# Mutations in an antibody Fv modelled against a DUF952 protein

The target was a DUF952 domain-containing protein from Cytophagia: MIYHIVTPEQWAPFEYAPSYKSETFDTETFIHCSTQTQIAGVLERYYGGTANLLLMHIDESRLTSPLLYEPAPNGTELFPHVYGPINSEAIVELGWLKKEGKIL

The starting Fv was: VH: EVQLVQSGAEVKKPGSSVKVSCKASGGTFKNFIISWVRQAPGQGLEWMGVIVLINDNINYAQKFQGRVTITADESTSTAYMELSSLRSEDTAVYYCARRDFSKEDPLKDYWGQGTLVTVSS VL: NFMLTQPHSVSESPGKTVTISCTRSSGNIGSYFVQWYQQRPGSAPTTVIYENDKRPSGVPDRFSGSIDSSSNSASLTISGLKTEDEADYYCQSYDVSSRSEVFGGGTKLTVL

Backbone model:
């Protein structure tokens, strides 16, 4: 299981689409994901000022795009990167990670 | 204030088509997600399909695939649902429901008043 | 593809509390948000709960929603029942993997 953090506004256009692309996909060619243990650190480093966040649960066995574990810029920790759109069949759960400033 | 106003009741013959309109107000139409739901007399709610207006993404329930067409006209802020090859079991009230993903509560929806479609010979 | 199962009818006296269940047949009830709709005879549905437990503005706080992972169900609880609460109630969820909305079969609430 890998995870992807989205705002409700980022998710809504893709909710009924056959696949999802992150806002940075066209420039980076991959979608940034996290393992379960990496979520807290990503949330603290990148999302401290964002009041509402959803957590996308992705079954990596259902992905149609390549999955690679690669280091973040300026780091040695390996993060899951999906090189292509995330097909809707791979998205198995969506829930609040943070709501009205509260981590859930 | 959010409002969805649907077209009036219709009586149709089997084998014909019906096109129901849903005029939306109270927001920016491009930010809307509009679902269509029907309810046969004495029955429950049945989802038919959806349009996401920002990217024209459309999805239909499998039961209606090939008979339903959902469209929209941005200039009039109006969505349409057309159901073809009508049968008597298509007699129902047809609802549109709207979400606005630009609002604080993007998962909350609002419903139109409903449109009765009667299919009889 | 899953079903949401509700009791066909429930009844309770004014001032009492009723709970309407919504059980998901496969997969986890927590996989996506659950909404609840109230429908009075001859009227369109209106939202009474969204995002599992949130009330729209204008909905009394005696309406509450919850999720129970152990029974794989959602619940709508209405306390302090009033005769105006007599209606049909529907739960709804979304199947992210198939991109389809799913409604429960509906529950007729009678306030006696």
């Amino acid at each position: 299981m890998i995870y992807h953090i989205v705002t409700p506004e980022q998710w809504a256009p893709f909710e009924y689409a056959p696949s999802y692309k992150s806002e940075t996909f066209d420039t980076e060619t991959f979608i940034h994901c996290s393992t379960q243990t990496q979520i807290a650190g990503v949330l603290e480093r990148y999302y401290g000022g964002t009041a509402n966040l959803l957590l996308m649960h992705i079954d990596e066995s259902r992905l149609t795009s390549p999955l690679l574990y690669e280091p973040a810029p300026n780091g040695t920790e390996l993060f899951p990167h999906v090189y292509g759109p995330i097909n809707s069949e791979a998205i198995v759960e969506l829930g609040w990670l943070k709501k009205e400033g509260k981590i859930l | 204030e959010v409002q969805l106003v649907q077209s009036g009741a219709e009586v149709k013959k089997p084998g014909s088509s019906v096109k129901v309109s849903c005029k939306a107000s109270g927001g920016t139409f491009k930010n809307f997600i509009i679902s269509w739901v029907r309810q046969a007399p004495g029955q429950g709610l049945e989802w038919m399909g959806v349009i996401v207006l920002i990217n024209d993404n459309i999805n239909y329930a499998q039961k209606f695939q090939g008979r339903v067409t959902i469209t929209a006209d941005e200039s009039t802020s109006t969505a349409y649902m057309e159901l073809s090859s009508l049968r008597s079991e298509d007699t129902a009230v047809y609802y549109c429901a709207r979400r606005d993903f630009s609002k604080e509560d993007p998962l909350k929806d609002y419903w139109g008043q409903g449109t009765l479609v009667t299919v009889s010979s | 593809n899953f079903m949401l199962t509700q009791p066909h009818s429930v009844s309770e006296s004014p001032g009492k509390t009723v709970t309407i269940s919504c059980t998901r047949s496969s997969g986890n009830i927590g996989s996506y948000f659950v909404q609840w709709y109230q429908q009075r005879p001859g009227s369109a549905p209106t939202t009474v709960i969204y995002e599992n437990d949130k009330r729209p503005s204008g909905v009394p706080d005696r309406f509450s929603g919850s999720i129970d992972s152990s029974s794989n169900s959602a619940s709508l609880t209405i306390s302090g029942l009033k005769t105006e609460d007599e209606a049909d109630y529907y739960c709804q969820s979304y199947d992210v993997s198939s991109r389809s909305e799913v409604f429960g079969g509906g529950t007729k609430l009678t306030v006696l």

Numbering is sequential along each chain. Antibody residues are marked VH or VL, and all others belong to the target. Nothing was measured in a laboratory; the structures and the effect of each mutation were computed.

The site had two neighbouring parts. A helix and loop from Trp11 to Pro18 presented Tyr16 to both antibody chains and Glu15 to a salt bridge with VH Arg99. Beside them, the VL loops covered Leu54 and the stretch from Ser88 to Glu100, which included the strand from Val92 to Trp96.

1. Once VL p.Val96Leu was introduced, the predicted interaction with the target strengthened. In CDR-L3, valine had packed against target Ile91, whereas the longer leucine also reached Val92 and Glu93, plausibly covering the strand better. Nearby, VL Tyr32 gained packing against Trp11 and Glu15, although VL Glu51 lost its hydrogen bond to Trp96. This mutant became the running best.

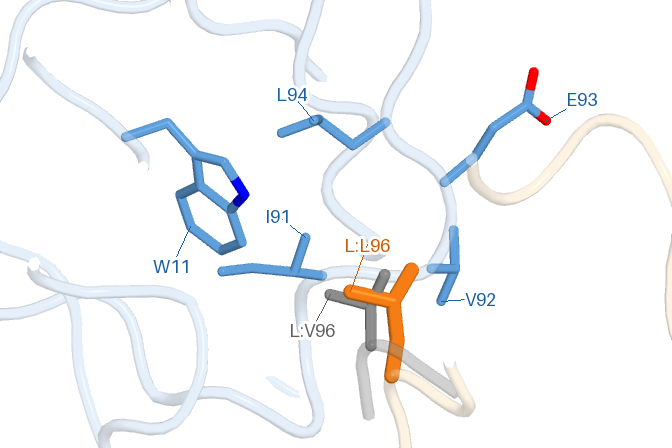
VL p.Val96Leu, with the old side chain in gray, the new one in orange, and target Trp11 and Ile91 to Leu94 in blue. In every panel, a dashed line is a polar contact in that particular model; the description keeps to bonds found in a majority of the models.

2. With VH p.Ile33Phe/p.Asn55Met, affinity was expected to stay about level. VH Ile33 in CDR-H1 had lain against Ala12 and Tyr16, and VH Asn55 in CDR-H2 had hydrogen-bonded to the Pro13 backbone. The Fv now docked differently, with phenylalanine on Glu15 and methionine on Trp11 and Leu54. New packing may have offset the lost contacts, but neither mutation was kept.

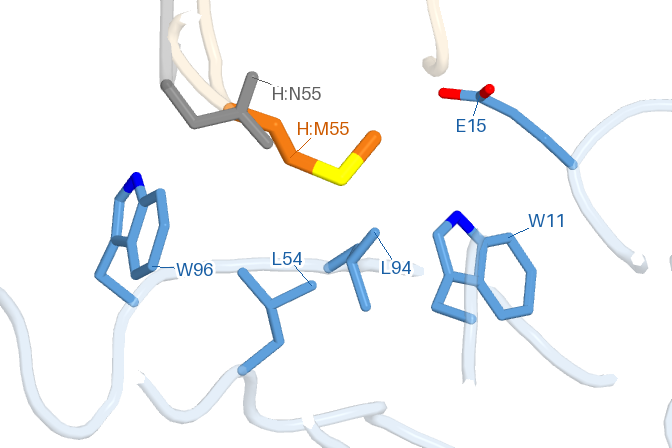
VH p.Asn55Met near target Trp11, Glu15 and Leu54, with the old binder laid onto the new pose.

3. Carrying VL p.Tyr94Met, the modelled complex appeared more stable than the running best. The CDR-L3 tyrosine had packed against Glu15 and Tyr16 and hydrogen-bonded to the Glu15 backbone. Methionine kept only the packing, and VL Leu96 drew away from Ile91 and Val92. These losses did not explain the gain, though a flexible side chain may have fitted more easily. The mutation was carried forward.

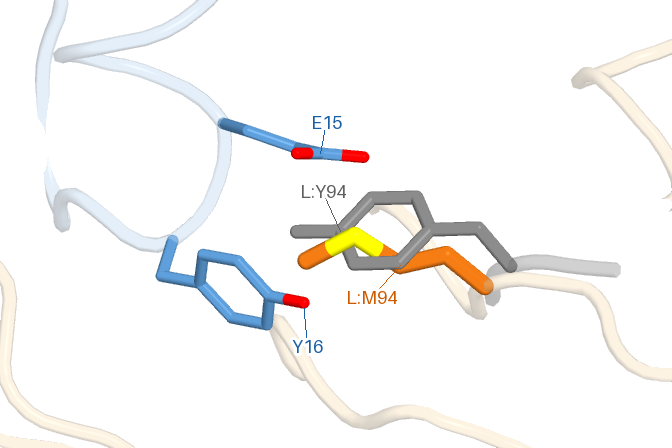
VL p.Tyr94Met beside target Glu15 and Tyr16.

4. Once VH p.Lys103Arg/VL p.Leu96Val was introduced, the computed interaction weakened. The CDR-H3 lysine had only grazed Glu9, and arginine found no lasting contact. Valine exchanged the leucine's packing on Glu93 for Trp11 and Ile91. Mutant 1 made the shorter VL side chain the likelier cause, although the arginine could have contributed. Both mutations were dropped.

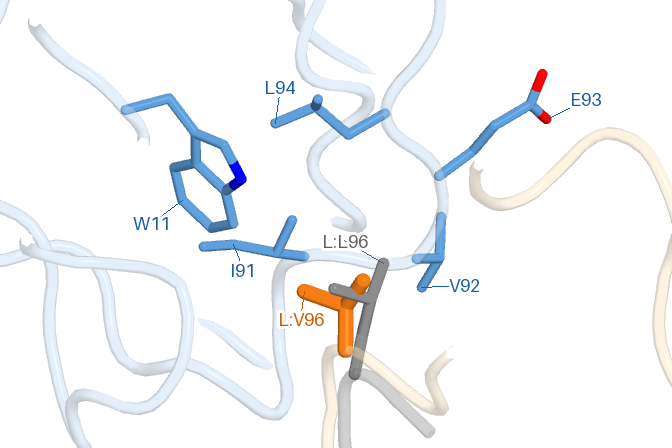
VL p.Leu96Val with target Trp11 and Ile91 to Leu94.

5. With VH p.Val50Trp, affinity was predicted to fall sharply. This CDR-H2 valine had formed part of the surface around Tyr16. The mutant could not be placed reliably on the target, so its contacts were unknown, but the bulky indole probably took space that Tyr16 needed. Valine was retained.

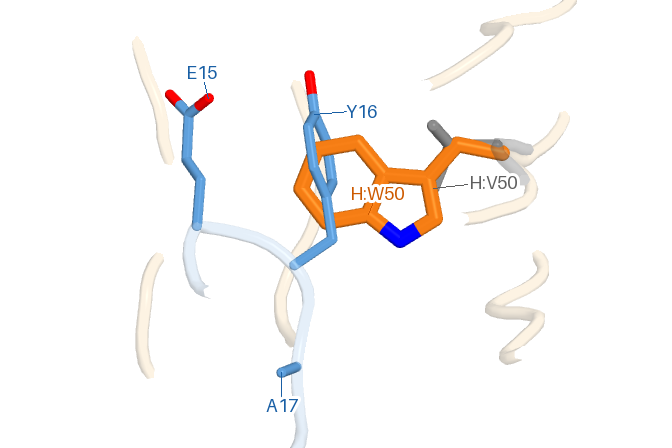
VH p.Val50Trp laid onto the earlier pose, with target Glu15, Tyr16 and Ala17.

6. Carrying VL p.Leu96Phe/p.Arg99Asn, the modelled complex appeared far less stable than the running best. In CDR-L3, leucine had rested on Glu93, while arginine had stretched across Tyr16, Ala17 and Pro18 and hydrogen-bonded to Ser88. Neither replacement held a steady contact, the Fv shifted, and VH Asn57 lost its bond to the Tyr16 backbone. Losing the arginine's reach was a plausible cause, but neither mutation was tested alone. The pair was discarded.

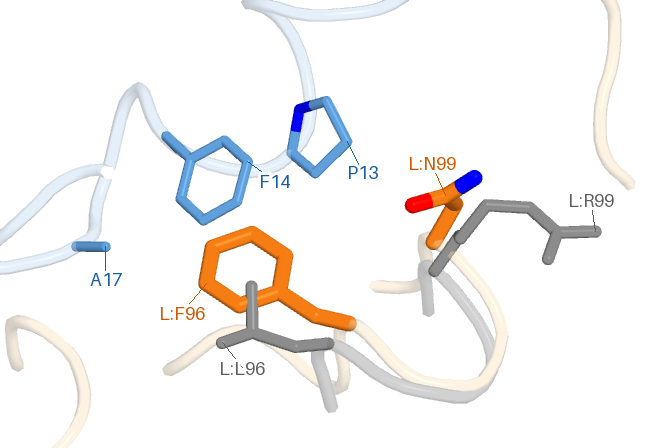
VL p.Leu96Phe/p.Arg99Asn with target Pro13, Phe14 and Ala17, the old binder laid onto the new pose.

7. Once VL p.Gly30Leu was introduced, the predicted interaction persisted essentially unaltered. The CDR-L1 glycine had skimmed Glu93, and leucine merely brushed Glu93 and Leu94, while VL Leu96 regained Ile91. The added hydrophobic group apparently buried too little surface to matter, and it was not kept.

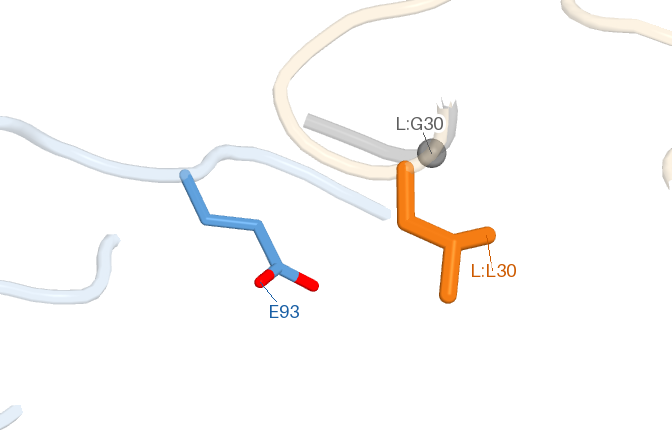
VL p.Gly30Leu beside target Glu93.

8. With VH p.Val52Trp/p.Asn55Phe, affinity was expected to decrease greatly. In CDR-H2, valine had packed against Pro13 and Tyr16, and asparagine had hydrogen-bonded to the Pro13 backbone. No dependable arrangement of the complex emerged. Phenylalanine could not have supplied that bond, and two large rings may have crowded the helix, but their effects could not be separated. Neither was retained.

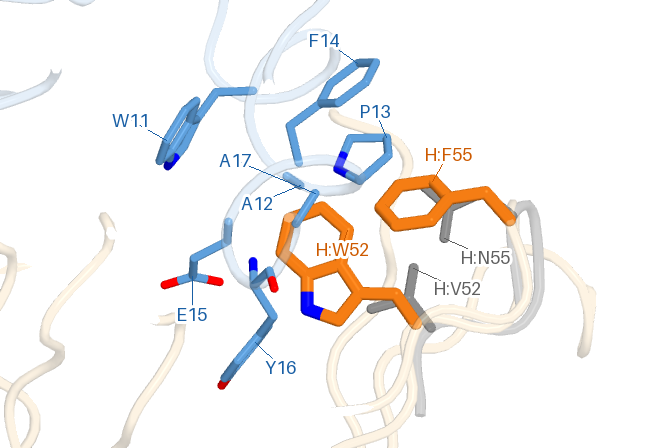
VH p.Val52Trp/p.Asn55Phe laid onto the earlier pose, with target Trp11 to Ala17.

9. Carrying VH p.Val52Glu, the computed complex appeared much less stable than the running best. Its geometry was again uncertain. In place of the valine on Pro13 and Tyr16, glutamate would have put a charge against largely nonpolar rings, probably at a high cost in lost hydration. Valine stayed.

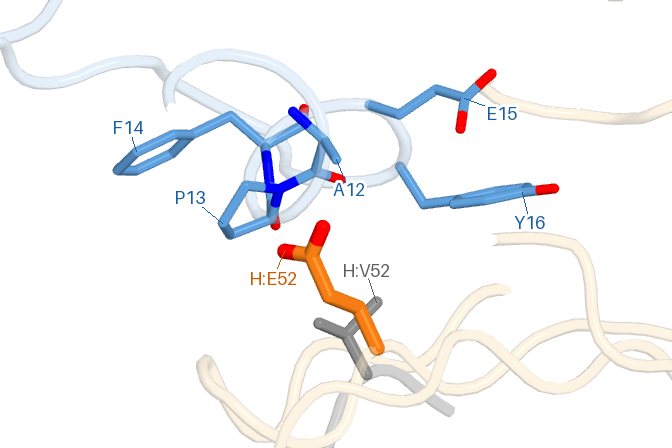
VH p.Val52Glu laid onto the earlier pose, with target Ala12 to Tyr16.

10. Once VL p.Ser31Asn was introduced, the modelled interaction remained about as strong. Both residues made the same backbone-to-backbone hydrogen bond from CDR-L1 to target Leu94. Such a bond does not involve the side chain, which probably accounted for the tolerance. The running best kept serine.

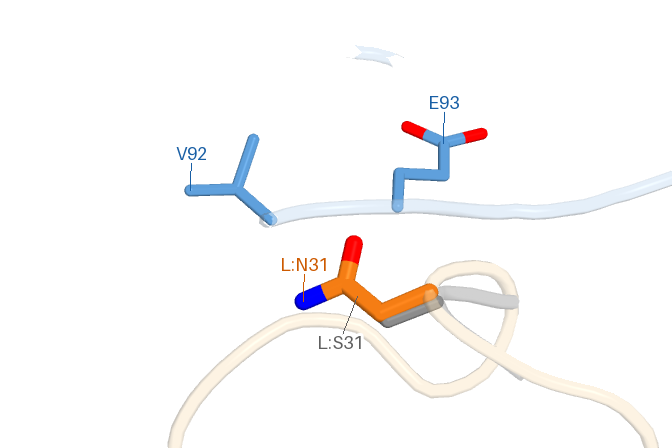
VL p.Ser31Asn beside target Val92 and Glu93.

11. With VH p.Ser35Tyr, affinity was predicted to decrease. Like the CDR-H1 serine, tyrosine made only glancing contact with Tyr16. VL Leu96 picked up Ile91, but VL Glu101 now sat close to target Glu15. The extra bulk may have disturbed its neighbours and brought these negative charges together. The mutation was set aside.

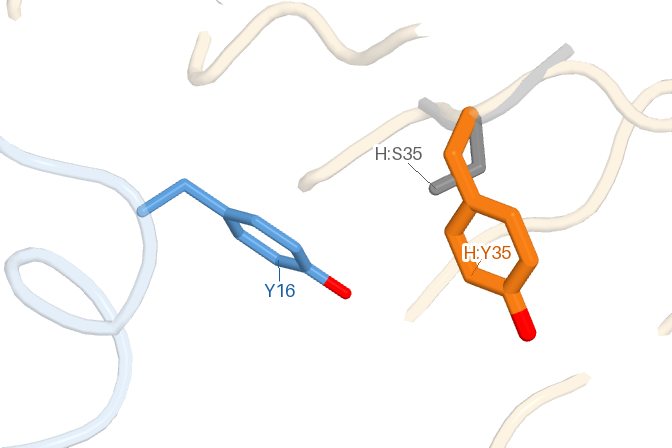
VH p.Ser35Tyr beside target Tyr16.

12. Carrying VL p.Phe33Leu, the predicted complex appeared far less stable than the running best. The CDR-L1 ring had covered Leu54, Gly95 and Trp96, whereas leucine missed Gly95. VH Asn55 also lost its bond to Pro13, and new contacts elsewhere did not compensate. Glycine leaves a strand's backbone exposed, and a flat ring probably covered it better than a branched chain. Phenylalanine was retained.

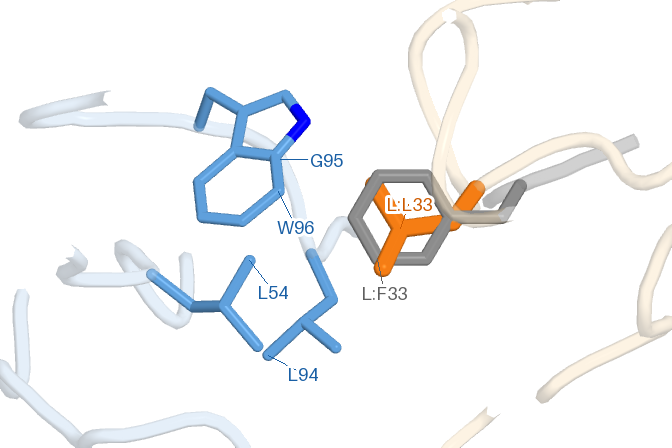
VL p.Phe33Leu with target Leu54, Leu94, Gly95 and Trp96.

13. Once VH p.Phe101Ile/p.Glu104Ser was introduced, the computed interaction strengthened. In CDR-H3, phenylalanine had packed against Pro13, and isoleucine settled on Ala12 instead. Neither residue at VH position 104 touched the target consistently. A better fit to the helix or an indirect effect of removing the charge could have helped, so neither mutation could be credited alone. Both entered the running best.

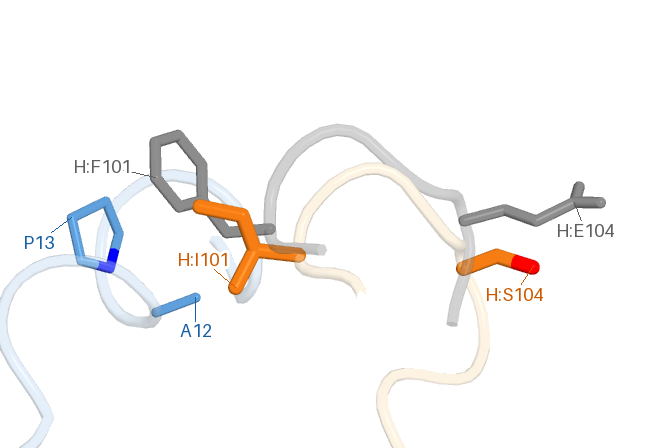
VH p.Phe101Ile/p.Glu104Ser with target Ala12 and Pro13.

14. With VH p.Ile33Lys, affinity was expected to drop steeply. Lysine packed against Tyr16 as the CDR-H1 isoleucine had, but the Fv shifted and VH Asn57 lost contact with Ala17. The charged tip was probably hard to accommodate among the hydrophobic residues around Tyr16. Isoleucine remained.

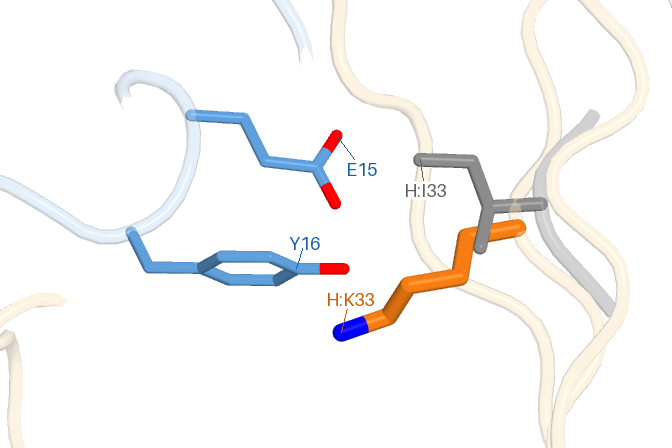
VH p.Ile33Lys with target Glu15 and Tyr16, the old binder laid onto the new pose.

15. Carrying VL p.Ser31Arg/p.Arg99Tyr, the modelled complex appeared less stable than the running best. The new CDR-L1 arginine preserved the serine's bonds to the Val92 and Leu94 backbone and added packing on Val92 and Glu93, but it approached target Arg62. In CDR-L3, tyrosine kept the packing on Tyr16 to Pro18 and Ser88 without the hydrogen bond to Ser88. Charge repulsion, the missing bond or both may have been responsible. The pair was dropped.

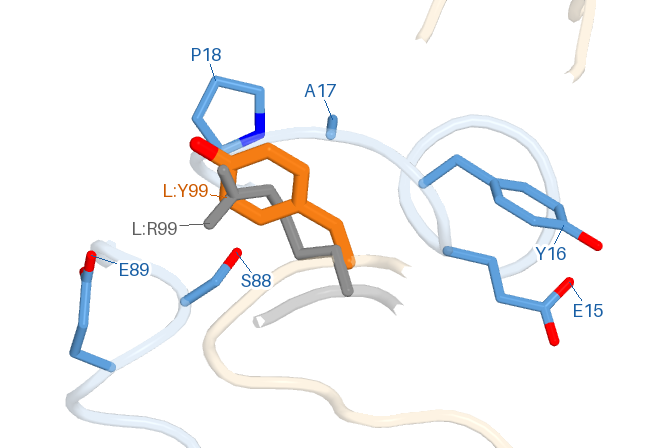
VL p.Arg99Tyr with target Glu15 to Pro18, Ser88 and Glu89.

16. Once VL p.Lys54Phe/p.Glu101Ser was introduced, the predicted interaction weakened. In CDR-L2, phenylalanine kept the packing against target Lys99 without the lysine's like charge, and the salt bridge to Lys99 passed from VL Asp53 to VL Glu51. In CDR-L3, glutamate had packed against Tyr16 and hydrogen-bonded to it, whereas serine scarcely reached it. That loss may have outweighed any relief of repulsion, though the mutations were not separated. Neither was kept.

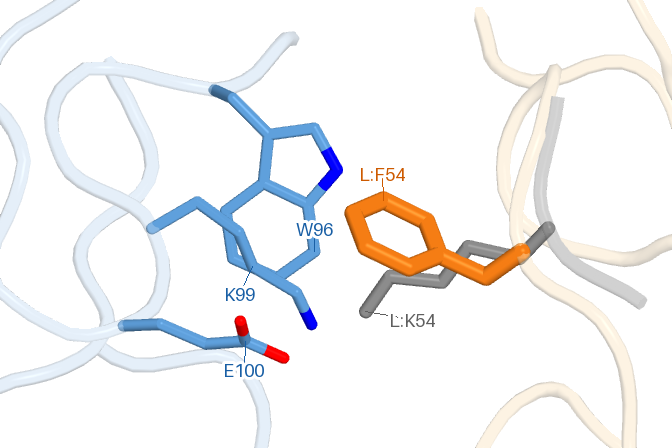
VL p.Lys54Phe with target Trp96, Lys99 and Glu100.

The best design overall was mutant 13, which combined VH p.Phe101Ile/p.Glu104Ser with VL p.Tyr94Met/p.Val96Leu. Its interface was modelled with confidence, and it was predicted to bind far better than the starting Fv.

Its sequence was: VH: EVQLVQSGAEVKKPGSSVKVSCKASGGTFKNFIISWVRQAPGQGLEWMGVIVLINDNINYAQKFQGRVTITADESTSTAYMELSSLRSEDTAVYYCARRDISKSDPLKDYWGQGTLVTVSS VL: NFMLTQPHSVSESPGKTVTISCTRSSGNIGSYFVQWYQQRPGSAPTTVIYENDKRPSGVPDRFSGSIDSSSNSASLTISGLKTEDEADYYCQSMDLSSRSEVFGGGTKLTVL

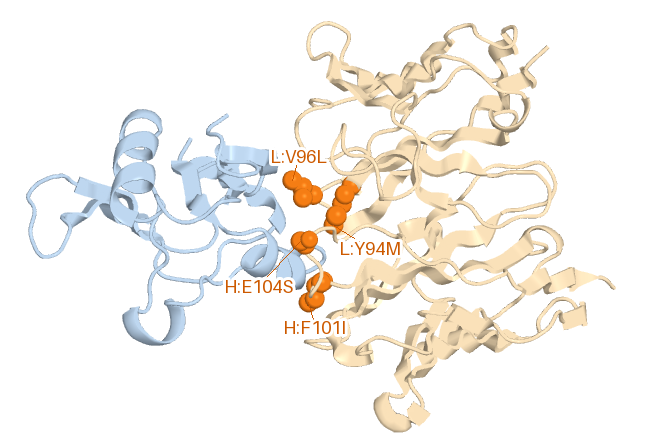
The whole final complex, with the target in pale blue, the binder in pale orange and the side chains that differ from the start as orange spheres.

The predictions favored a binder that enclosed target Tyr16 with compact hydrophobic residues at VH 33, 50 and 52, alongside VH Trp47 and a methionine at VL 94. Polar contacts surrounded this core: VH Asn55 and VH Asn57 bonded to the target backbone, VH Arg99 to Glu15, VL Glu101 to Tyr16 and VL Arg99 to Ser88. Along the strand, they favored an aromatic ring at VL 33 over Gly95 and leucine over valine at VL 96. In CDR-H3, they favored VH Ile101 and VH Ser104 as a pair, while VL 30 and VL 31 tolerated leucine and asparagine, respectively, without benefit. They argued against large rings at VH 35 or 50, or at VH 52 and 55 together, against charge at VH 33 or 52, and against combinations that gave up the hydrogen bonds of VL Arg99 or VL Glu101.